User: The target is Gar1, an H/ACA RNA-protein complex protein from an unclassified Candidatus Bathyarchaeota archaeon, and the binder is a 94-residue minibinder.

Target sequence: MRRIGKVLHVTKAGDIVVRSGSGPPPRIGDKVFGPDLEEVGIISDVFGPVSSPYLAVRPLVDDPSRLVGKVLYVRRGRRWRRG

Starting design: SALYRRLLAEAEREVKEKLVEVLANNQEELERMARFFRDTENGRRALAALEGREVSEEERKALVRKYLWPEFRREFASGEPMQSRALQRARAAQ

Predicted complex (target, then binder):
Amino acid sequence: MRRIGKVLHVTKAGDIVVRSGSGPPPRIGDKVFGPDLEEVGIISDVFGPVSSPYLAVRPLVDDPSRLVGKVLYVRRGRRWRRG
Amino acid sequence: SALYRRLLAEAEREVKEKLVEVLANNQEELERMARFFRDTENGRRALAALEGREVSEEERKALVRKYLWPEFRREFASGEPMQSRALQRARAAQ
């Protein structure tokens, strides 16, 4: 599991917003996991400055606001190992 | 093309409103982003408006629209590969 960043807030549309950490951002459609490594959503958008993007996560849990302030994770992608 | 310009305008509006919401909701994040643009006149004006005080959500929205969105828009207009879903759709139609 790779850390993608901390949840900043939940939008009016119901999406979880994460400030992306350093390194390449995840791709739209990637599964997102919570602190207990449970699946909590999928990446629905990547927006903002290229060097400091924000991530939108479409929640798959009933109360996404409980994740505010928590760190989220993605799986390490297999395409990173093509070589 | 007219389709490309329409999709680009839609992408711009969508990204703008997402950024306004994110930055208006969290003053620490607004301050961080203003410092990100501190070498510009708009970034400096945003920092001066915030100057060690907490402002209302409405004031934060106004600051983002007035001072930070022009800087984000410059990056958007430069052709930097922003990953917005709407922008990706507009580029695919080009």
């Amino acid at each position: 599991m790779r850390r993608i960043g901390k949840v900043l807030h939940v939008t009016k549309a119901g999406d979880i917003v994460v400030r992306s950490g350093s390194g390449p951002p995840p791709r739209i459609g990637d599964k997102v996991f919570g602190p207990d490594l449970e699946e909590v959503g999928i990446i629905s958008d990547v927006f903002g400055p290229v060097s400091s993007p924000y991530l939108a996560v479409r929640p798959l849990v009933d109360d996404p606001s409980r994740l505010v302030g928590k760190v989220l994770y993605v799986r390490r992608g297999r395409r990173w190992r093509r070589g | 093309s007219a389709l490309y310009r329409r999709l680009l305008a839609e992408a711009e509006r969508e990204v703008k409103e997402k950024l306004v919401e994110v930055l208006a909701n969290n003053q620490e994040e607004l301050e961080r982003m203003a410092r990100f643009f501190r070498d510009t006149e708009n970034g400096r004006r945003a920092l001066a408006a915030l100057e060690g005080r907490e402002v209302s959500e409405e004031e934060r929205k106004a600051l983002v629209r007035k001072y930070l969105w022009p800087e984000f828009r410059r990056e958007f207009a430069s052709g930097e590969p922003m990953q917005s879903r709407a922008l990706q759709r507009a580029r695919a139609a080009q």

How does the design sit?

Expert: Its first two helices lie across the target's strands, covering His9, Val17, Phe47 and Tyr54, with salt bridges to Asp45 and Arg19. A later binder loop runs alongside the target's Val46 to Val50. Every structure here is computed, as is every verdict on whether a substitution helps, harms or preserves binding.

User: What happens with the binder's leucine 19 to glutamine, valine 22 to lysine and asparagine 25 to phenylalanine?

Expert: Leu19 and Val22 both rest on the target's Phe47 and Tyr54, and Asn25 touches its His9. The variant ranks far worse, with no reliable pose. Putting polar and charged groups on a hydrophobic patch is a likely cause, though the substitutions cannot be separated.

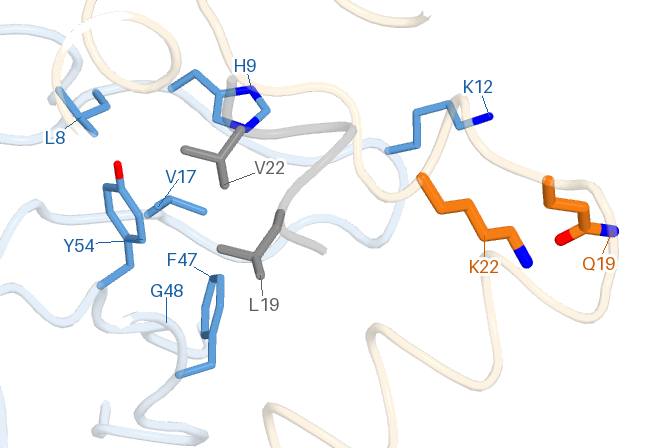
Valine 22 to lysine and leucine 19 to glutamine, laid onto the earlier pose near Phe47 and Tyr54, with old side chains gray, new ones orange and target residues blue. Throughout, dashed lines are the polar contacts of just the one model drawn; a bond that most other predictions lack is treated as absent in the text.

User: And serine 84 to threonine?

Expert: Ser84 makes a backbone-to-backbone hydrogen bond with the target's Val46. The ranking holds steady. Thr84 only grazes that area, while the binder's Gln83 picks up the target's Ile28, perhaps in compensation.

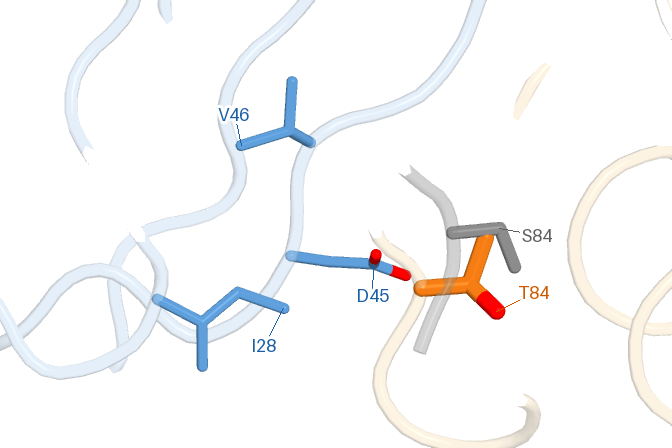
Serine 84 to threonine, near the target's Ile28, Asp45 and Val46.

User: What about valine 15 to leucine?

Expert: Val15, in the first helix, has no lasting target contact. The variant ranks about the same. The longer leucine reaches the target's Phe47, but that apparently adds too little by itself.

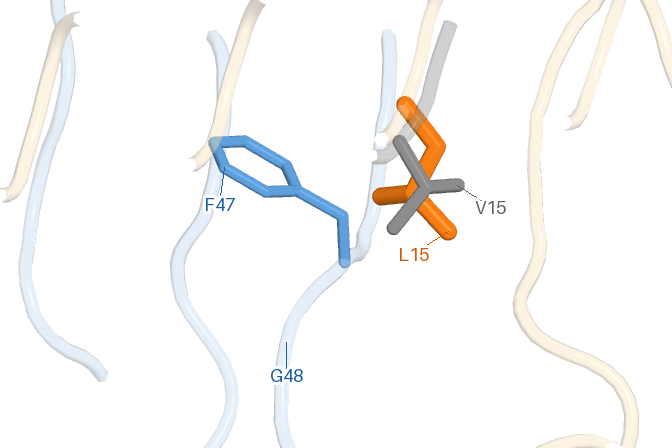
Valine 15 to leucine, near the target's Phe47 and Gly48.

User: Next are glutamate 21 to methionine, asparagine 25 to glutamate and arginine 32 to tyrosine.

Expert: Glu21 touches the target's Thr11 and bonds to its Lys12 backbone. Asn25 meets His9, and Arg32 bonds to Ser52 while lying against the like-charged Arg19. There is no predicted gain or loss. Met21 lets go, Glu25 takes over its contacts, and Tyr32 stays against Arg19, suggesting an even trade.

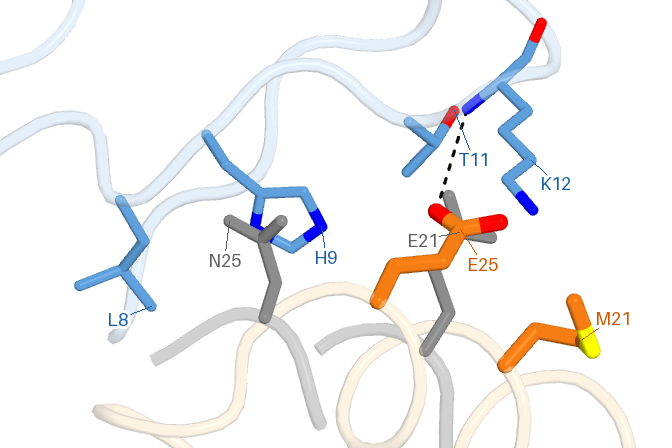
Asparagine 25 to glutamate and glutamate 21 to methionine, near the target's His9, Thr11 and Lys12.

User: How about leucine 7 to tyrosine, arginine 32 to glutamate and glutamine 83 to arginine?

Expert: Leu7 is off the interface, Arg32 meets the target's Arg19 and Ser52, and Gln83 rests on its Val46. This set underperforms in silico. Arg83 keeps Val46 and Tyr7 stays clear, but Glu32 loses contact instead of pairing with Arg19. That may contribute: an opposite charge nearby does not guarantee a salt bridge.

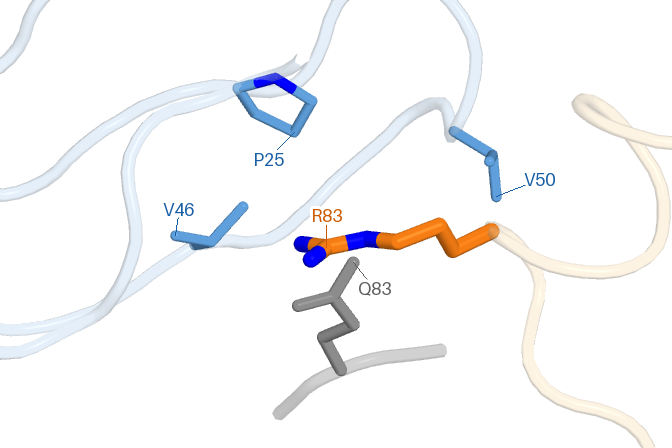
Glutamine 83 to arginine near the target's Val46 and Val50, with the old binder laid onto the new pose.

User: What of leucine 19 to serine, phenylalanine 36 to tryptophan and glutamate 75 to arginine?

Expert: Leu19 covers the target's Phe47, Gly48 and Tyr54. Phe36 and Glu75 flank its Pro49, with Glu75 also bonding to the Val50 backbone. The result is a predicted loss. Ser19 just brushes Phe47, Trp36 and Arg75 disengage, and the binder's Met33 leaves Pro49 and Tyr54. New loop contacts with Val50 and Ser51 seemingly cannot replace that packing.

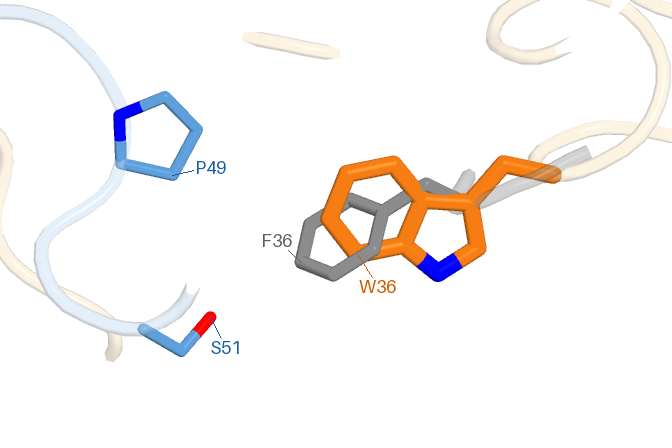
Phenylalanine 36 to tryptophan, near the target's Pro49 and Ser51.

User: And phenylalanine 72 to isoleucine, proline 81 to tyrosine and glutamine 83 to methionine?

Expert: On the target, Phe72 touches Pro49, Pro81 skims Val50 and Gln83 meets Val46. The variant comes out level. Ile72 sits against Gly48 and Pro49, whereas Tyr81 and Met83 make only glancing contact, so their hydrophobic surface probably goes largely unused.

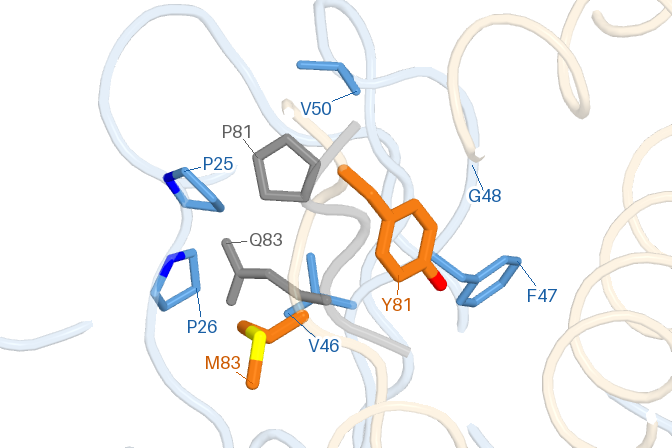
Proline 81 to tyrosine and glutamine 83 to methionine, near the target's Val46, Phe47 and Val50.

User: What does glutamate 14 to arginine do?

Expert: Glu14, in the first helix, makes no steady contact with the target. Reversing its charge leaves the ranking essentially unchanged. Arg14 is also out of reach, which probably explains the indifference.

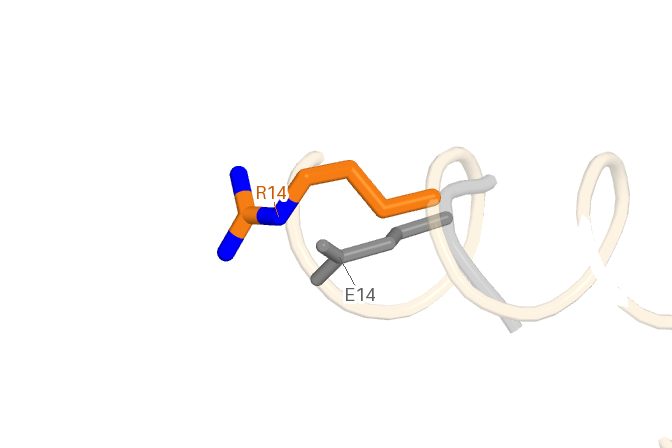
Glutamate 14 to arginine, with no target residue close enough to draw.

User: Now lysine 18 to leucine, glutamate 29 to methionine and glutamate 75 to aspartate?

Expert: Lys18 forms a salt bridge with the target's Asp45. Glu29 forms one with its Arg19 and bonds to Tyr54, and Glu75 bonds to the Val50 backbone. The predicted loss is large, and no dependable pose emerges. Uncharged leucine and methionine cannot make those salt bridges, a plausible cause, though no single substitution can be blamed.

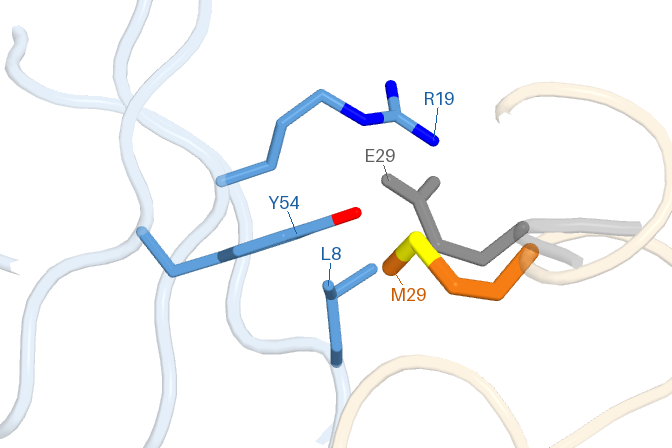
Glutamate 29 to methionine, laid onto the earlier pose near the target's Leu8, Arg19 and Tyr54.

User: What about phenylalanine 72 to leucine?

Expert: Phe72, in the fourth helix, leans on the target's Pro49. The substitution ranks better and enters the working design. Leu72 keeps Pro49, while the binder's Glu29 gains packing on Arg19, Arg32 bonds to Tyr54 and Pro81 settles on Val50. Glu75 and Gln83 lose some contact. A smaller side chain may let the interface reseat, although isoleucine brought no gain alongside other substitutions.

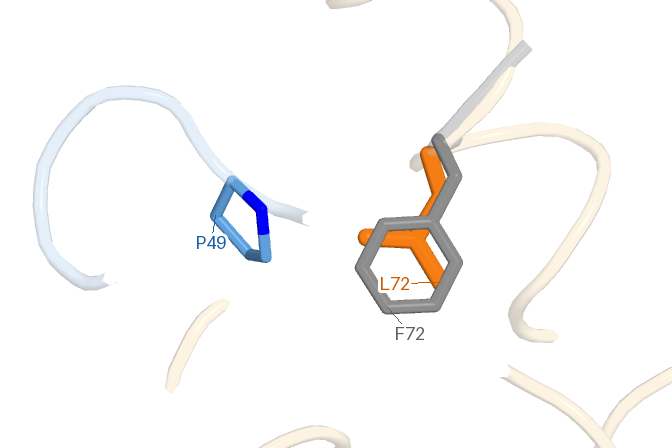
Phenylalanine 72 to leucine, beside the target's Pro49.

User: Then valine 15 to leucine, glutamate 21 to aspartate and glutamine 88 to arginine?

Expert: Val15 falls short of the target, Glu21 meets its Thr11 and Lys12, and Gln88, in the last helix, grazes its Ile28. Together the substitutions outperform in silico, and all are carried forward. Leu15 reaches Phe47, Asp21 bonds to His9, and Arg88 pairs with Asp45 while bonding to the Val46 backbone. Leu15 alone was neutral earlier, so the new polar contacts may matter more, but neither is isolated.

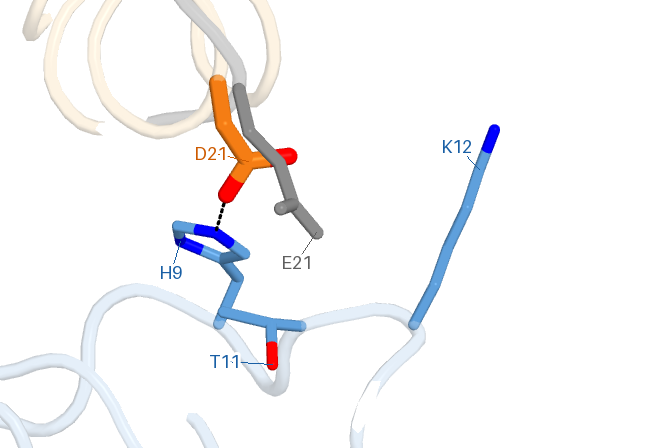
Glutamate 21 to aspartate, near the target's His9, Thr11 and Lys12.

User: How do leucine 19 to aspartate, glutamate 29 to aspartate and arginine 32 to lysine fare?

Expert: Leu19 lies on the target's Phe47 and Tyr54, Glu29 holds its Arg19 and Tyr54, and Arg32 bonds to its Ser52. This combination ranks far below the working design and yields no trustworthy pose. Asp19 would put a charge against aromatic rings, and the shorter Asp29 may not reach its partners.

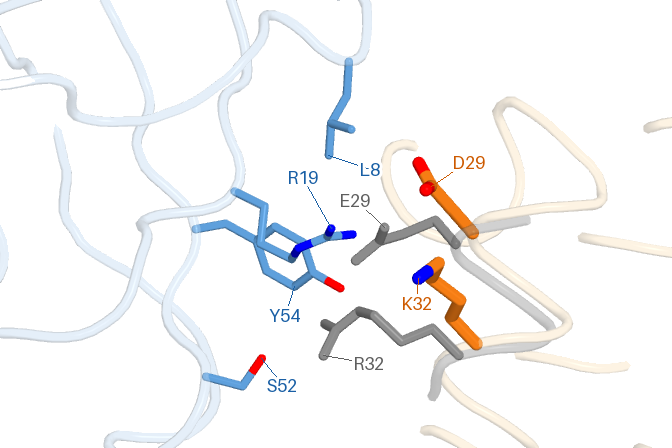
Glutamate 29 to aspartate and arginine 32 to lysine, laid onto the earlier pose near the target's Arg19, Ser52 and Tyr54.

User: And glutamine 83 to glycine?

Expert: Gln83 now nestles against the target's Val46, Phe47 and Val50, with a backbone hydrogen bond to Gly48. The substitution ranks worse. Gly83 hardly makes contact, and the binder's Pro81 loses its backbone bond to Val50. Removing the side chain probably both costs packing and loosens the loop.

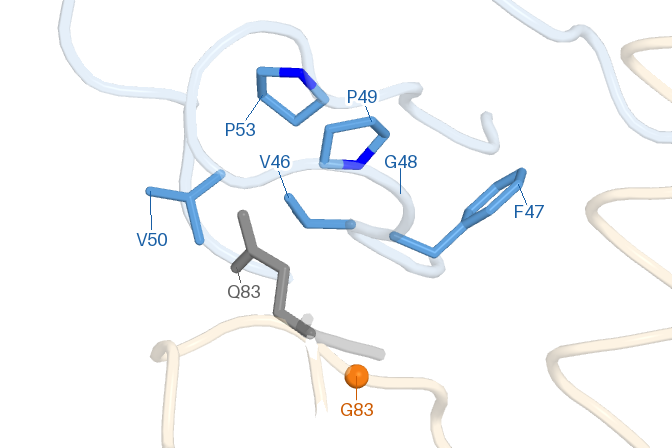
Glutamine 83 to glycine, near the target's Val46, Phe47, Gly48 and Val50.

User: What about lysine 18 to arginine, methionine 33 to arginine and phenylalanine 76 to threonine?

Expert: Lys18 pairs with the target's Asp45 and touches its Phe47, Met33 rests on its Tyr54, and Phe76 has no steady contact. This step brings a predicted gain, and the working design takes all three. Arg18 keeps the salt bridge and packs closer to Asp45, while Thr76 stays clear. Arg33 lies along Pro49 and Tyr54 and hydrogen bonds to Ser52 and Tyr54. A long chain with a polar tip plausibly suits this mixed surface, though the credit cannot be divided.

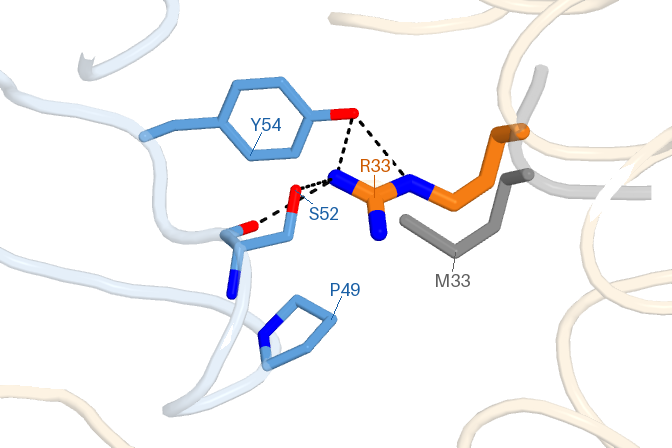
Methionine 33 to arginine, near the target's Pro49, Ser52 and Tyr54.

User: Next, leucine 19 to isoleucine, arginine 32 to histidine and methionine 82 to leucine?

Expert: On the target, Leu19 covers Phe47 and Tyr54, Arg32 meets Arg19 and Ser52, and Met82 covers Gly48 and Pro49. The ranking barely moves. Leu82 preserves its contacts and His32 stays on Arg19. Ile19 only skims Gly48, so staying hydrophobic there may matter more than the exact contacts.

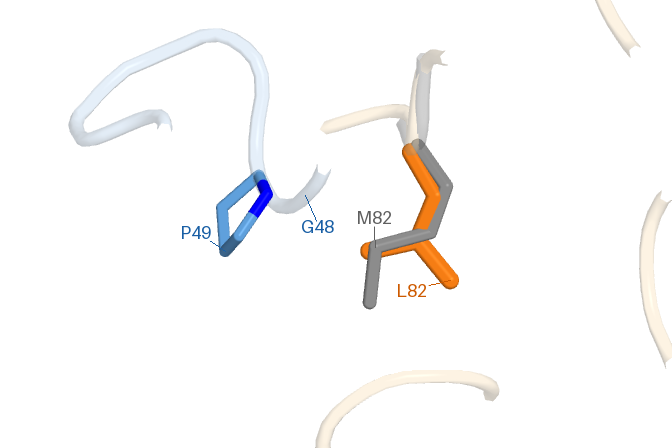
Methionine 82 to leucine, near the target's Gly48 and Pro49.

User: And arginine 32 to threonine, methionine 82 to arginine and arginine 85 to histidine?

Expert: Arg32 meets the target's Arg19 and Ser52, Met82 covers its Gly48 and Pro49, and Arg85 makes a backbone hydrogen bond with its Asp45. The variant underperforms in silico. Each replacement makes only slight contact, and the binder's Arg33, Glu80 and Pro81 lose bonds to Ser52, Ser51 and Val50. The hold on that target loop appears to slacken.

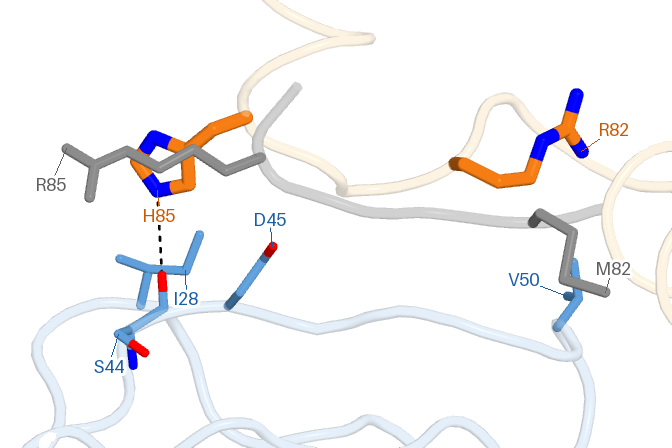
Methionine 82 to arginine and arginine 85 to histidine near the target's Asp45 and Val50, with the old binder laid onto the new pose.

User: What about glutamate 80 to tyrosine?

Expert: Glu80, in the binder's loop, hydrogen bonds to the target's Ser51. The variant ranks on a par with the working design. Tyr80 finds no steady partner and the binder's Arg32 loses its bond to Ser52, so both bonds look dispensable.

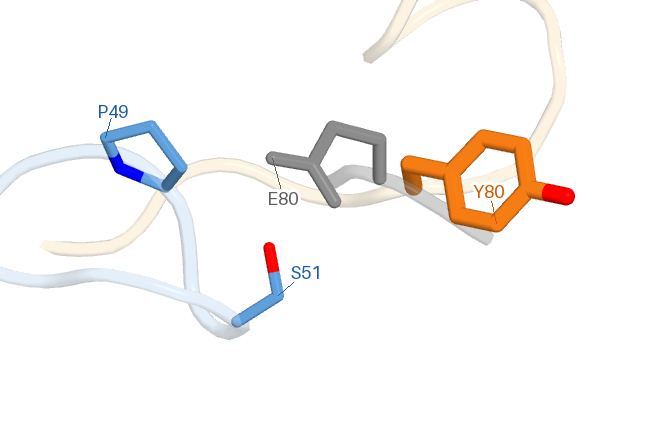
Glutamate 80 to tyrosine, near the target's Pro49 and Ser51.

User: Which design is best overall?

Expert: The one carrying Leu15, Arg18, Asp21, Arg33, Leu72, Thr76 and Arg88. It ranks far better than the start, and its interface is predicted with confidence.

Final design: SALYRRLLAEAERELKERLVDVLANNQEELERRARFFRDTENGRRALAALEGREVSEEERKALVRKYLWPELRRETASGEPMQSRALRRARAAQ

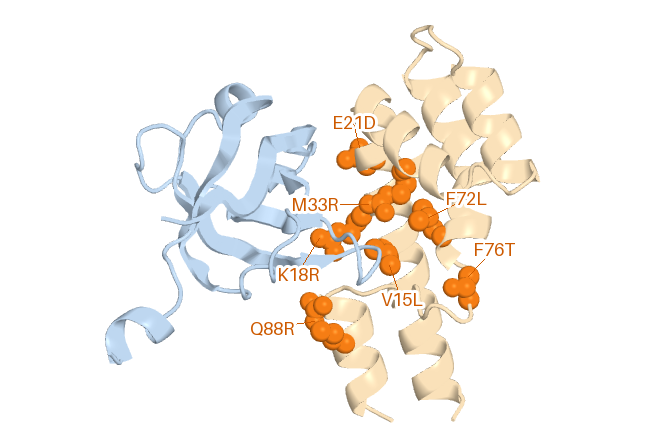
The final complex, with the target pale blue, the binder pale orange and side chains that differ from the start as orange spheres.

User: So what does this target want from a binder?

Expert: The predictions favor hydrophobic side chains at binder positions 19 and 22, over the target's Phe47 and Tyr54. Around them, they favor arginines at 18 and 88 for the target's Asp45, glutamate at 29 for its Arg19, and arginine at 33 for its Ser52 and Tyr54. Near the target's Pro49, leucine suits 72 and methionine or leucine suits 82, while Pro81 and Gln83 pair their backbones with Val50 and Gly48. Binder positions 14 and 80 look tolerant.

The predictions disfavor glycine at 83, polar or charged residues at 19 and 22, removing the charge at 18 or 29, and shortening Glu29. Apart from the glycine, those warnings come from combined substitutions and are less certain individually.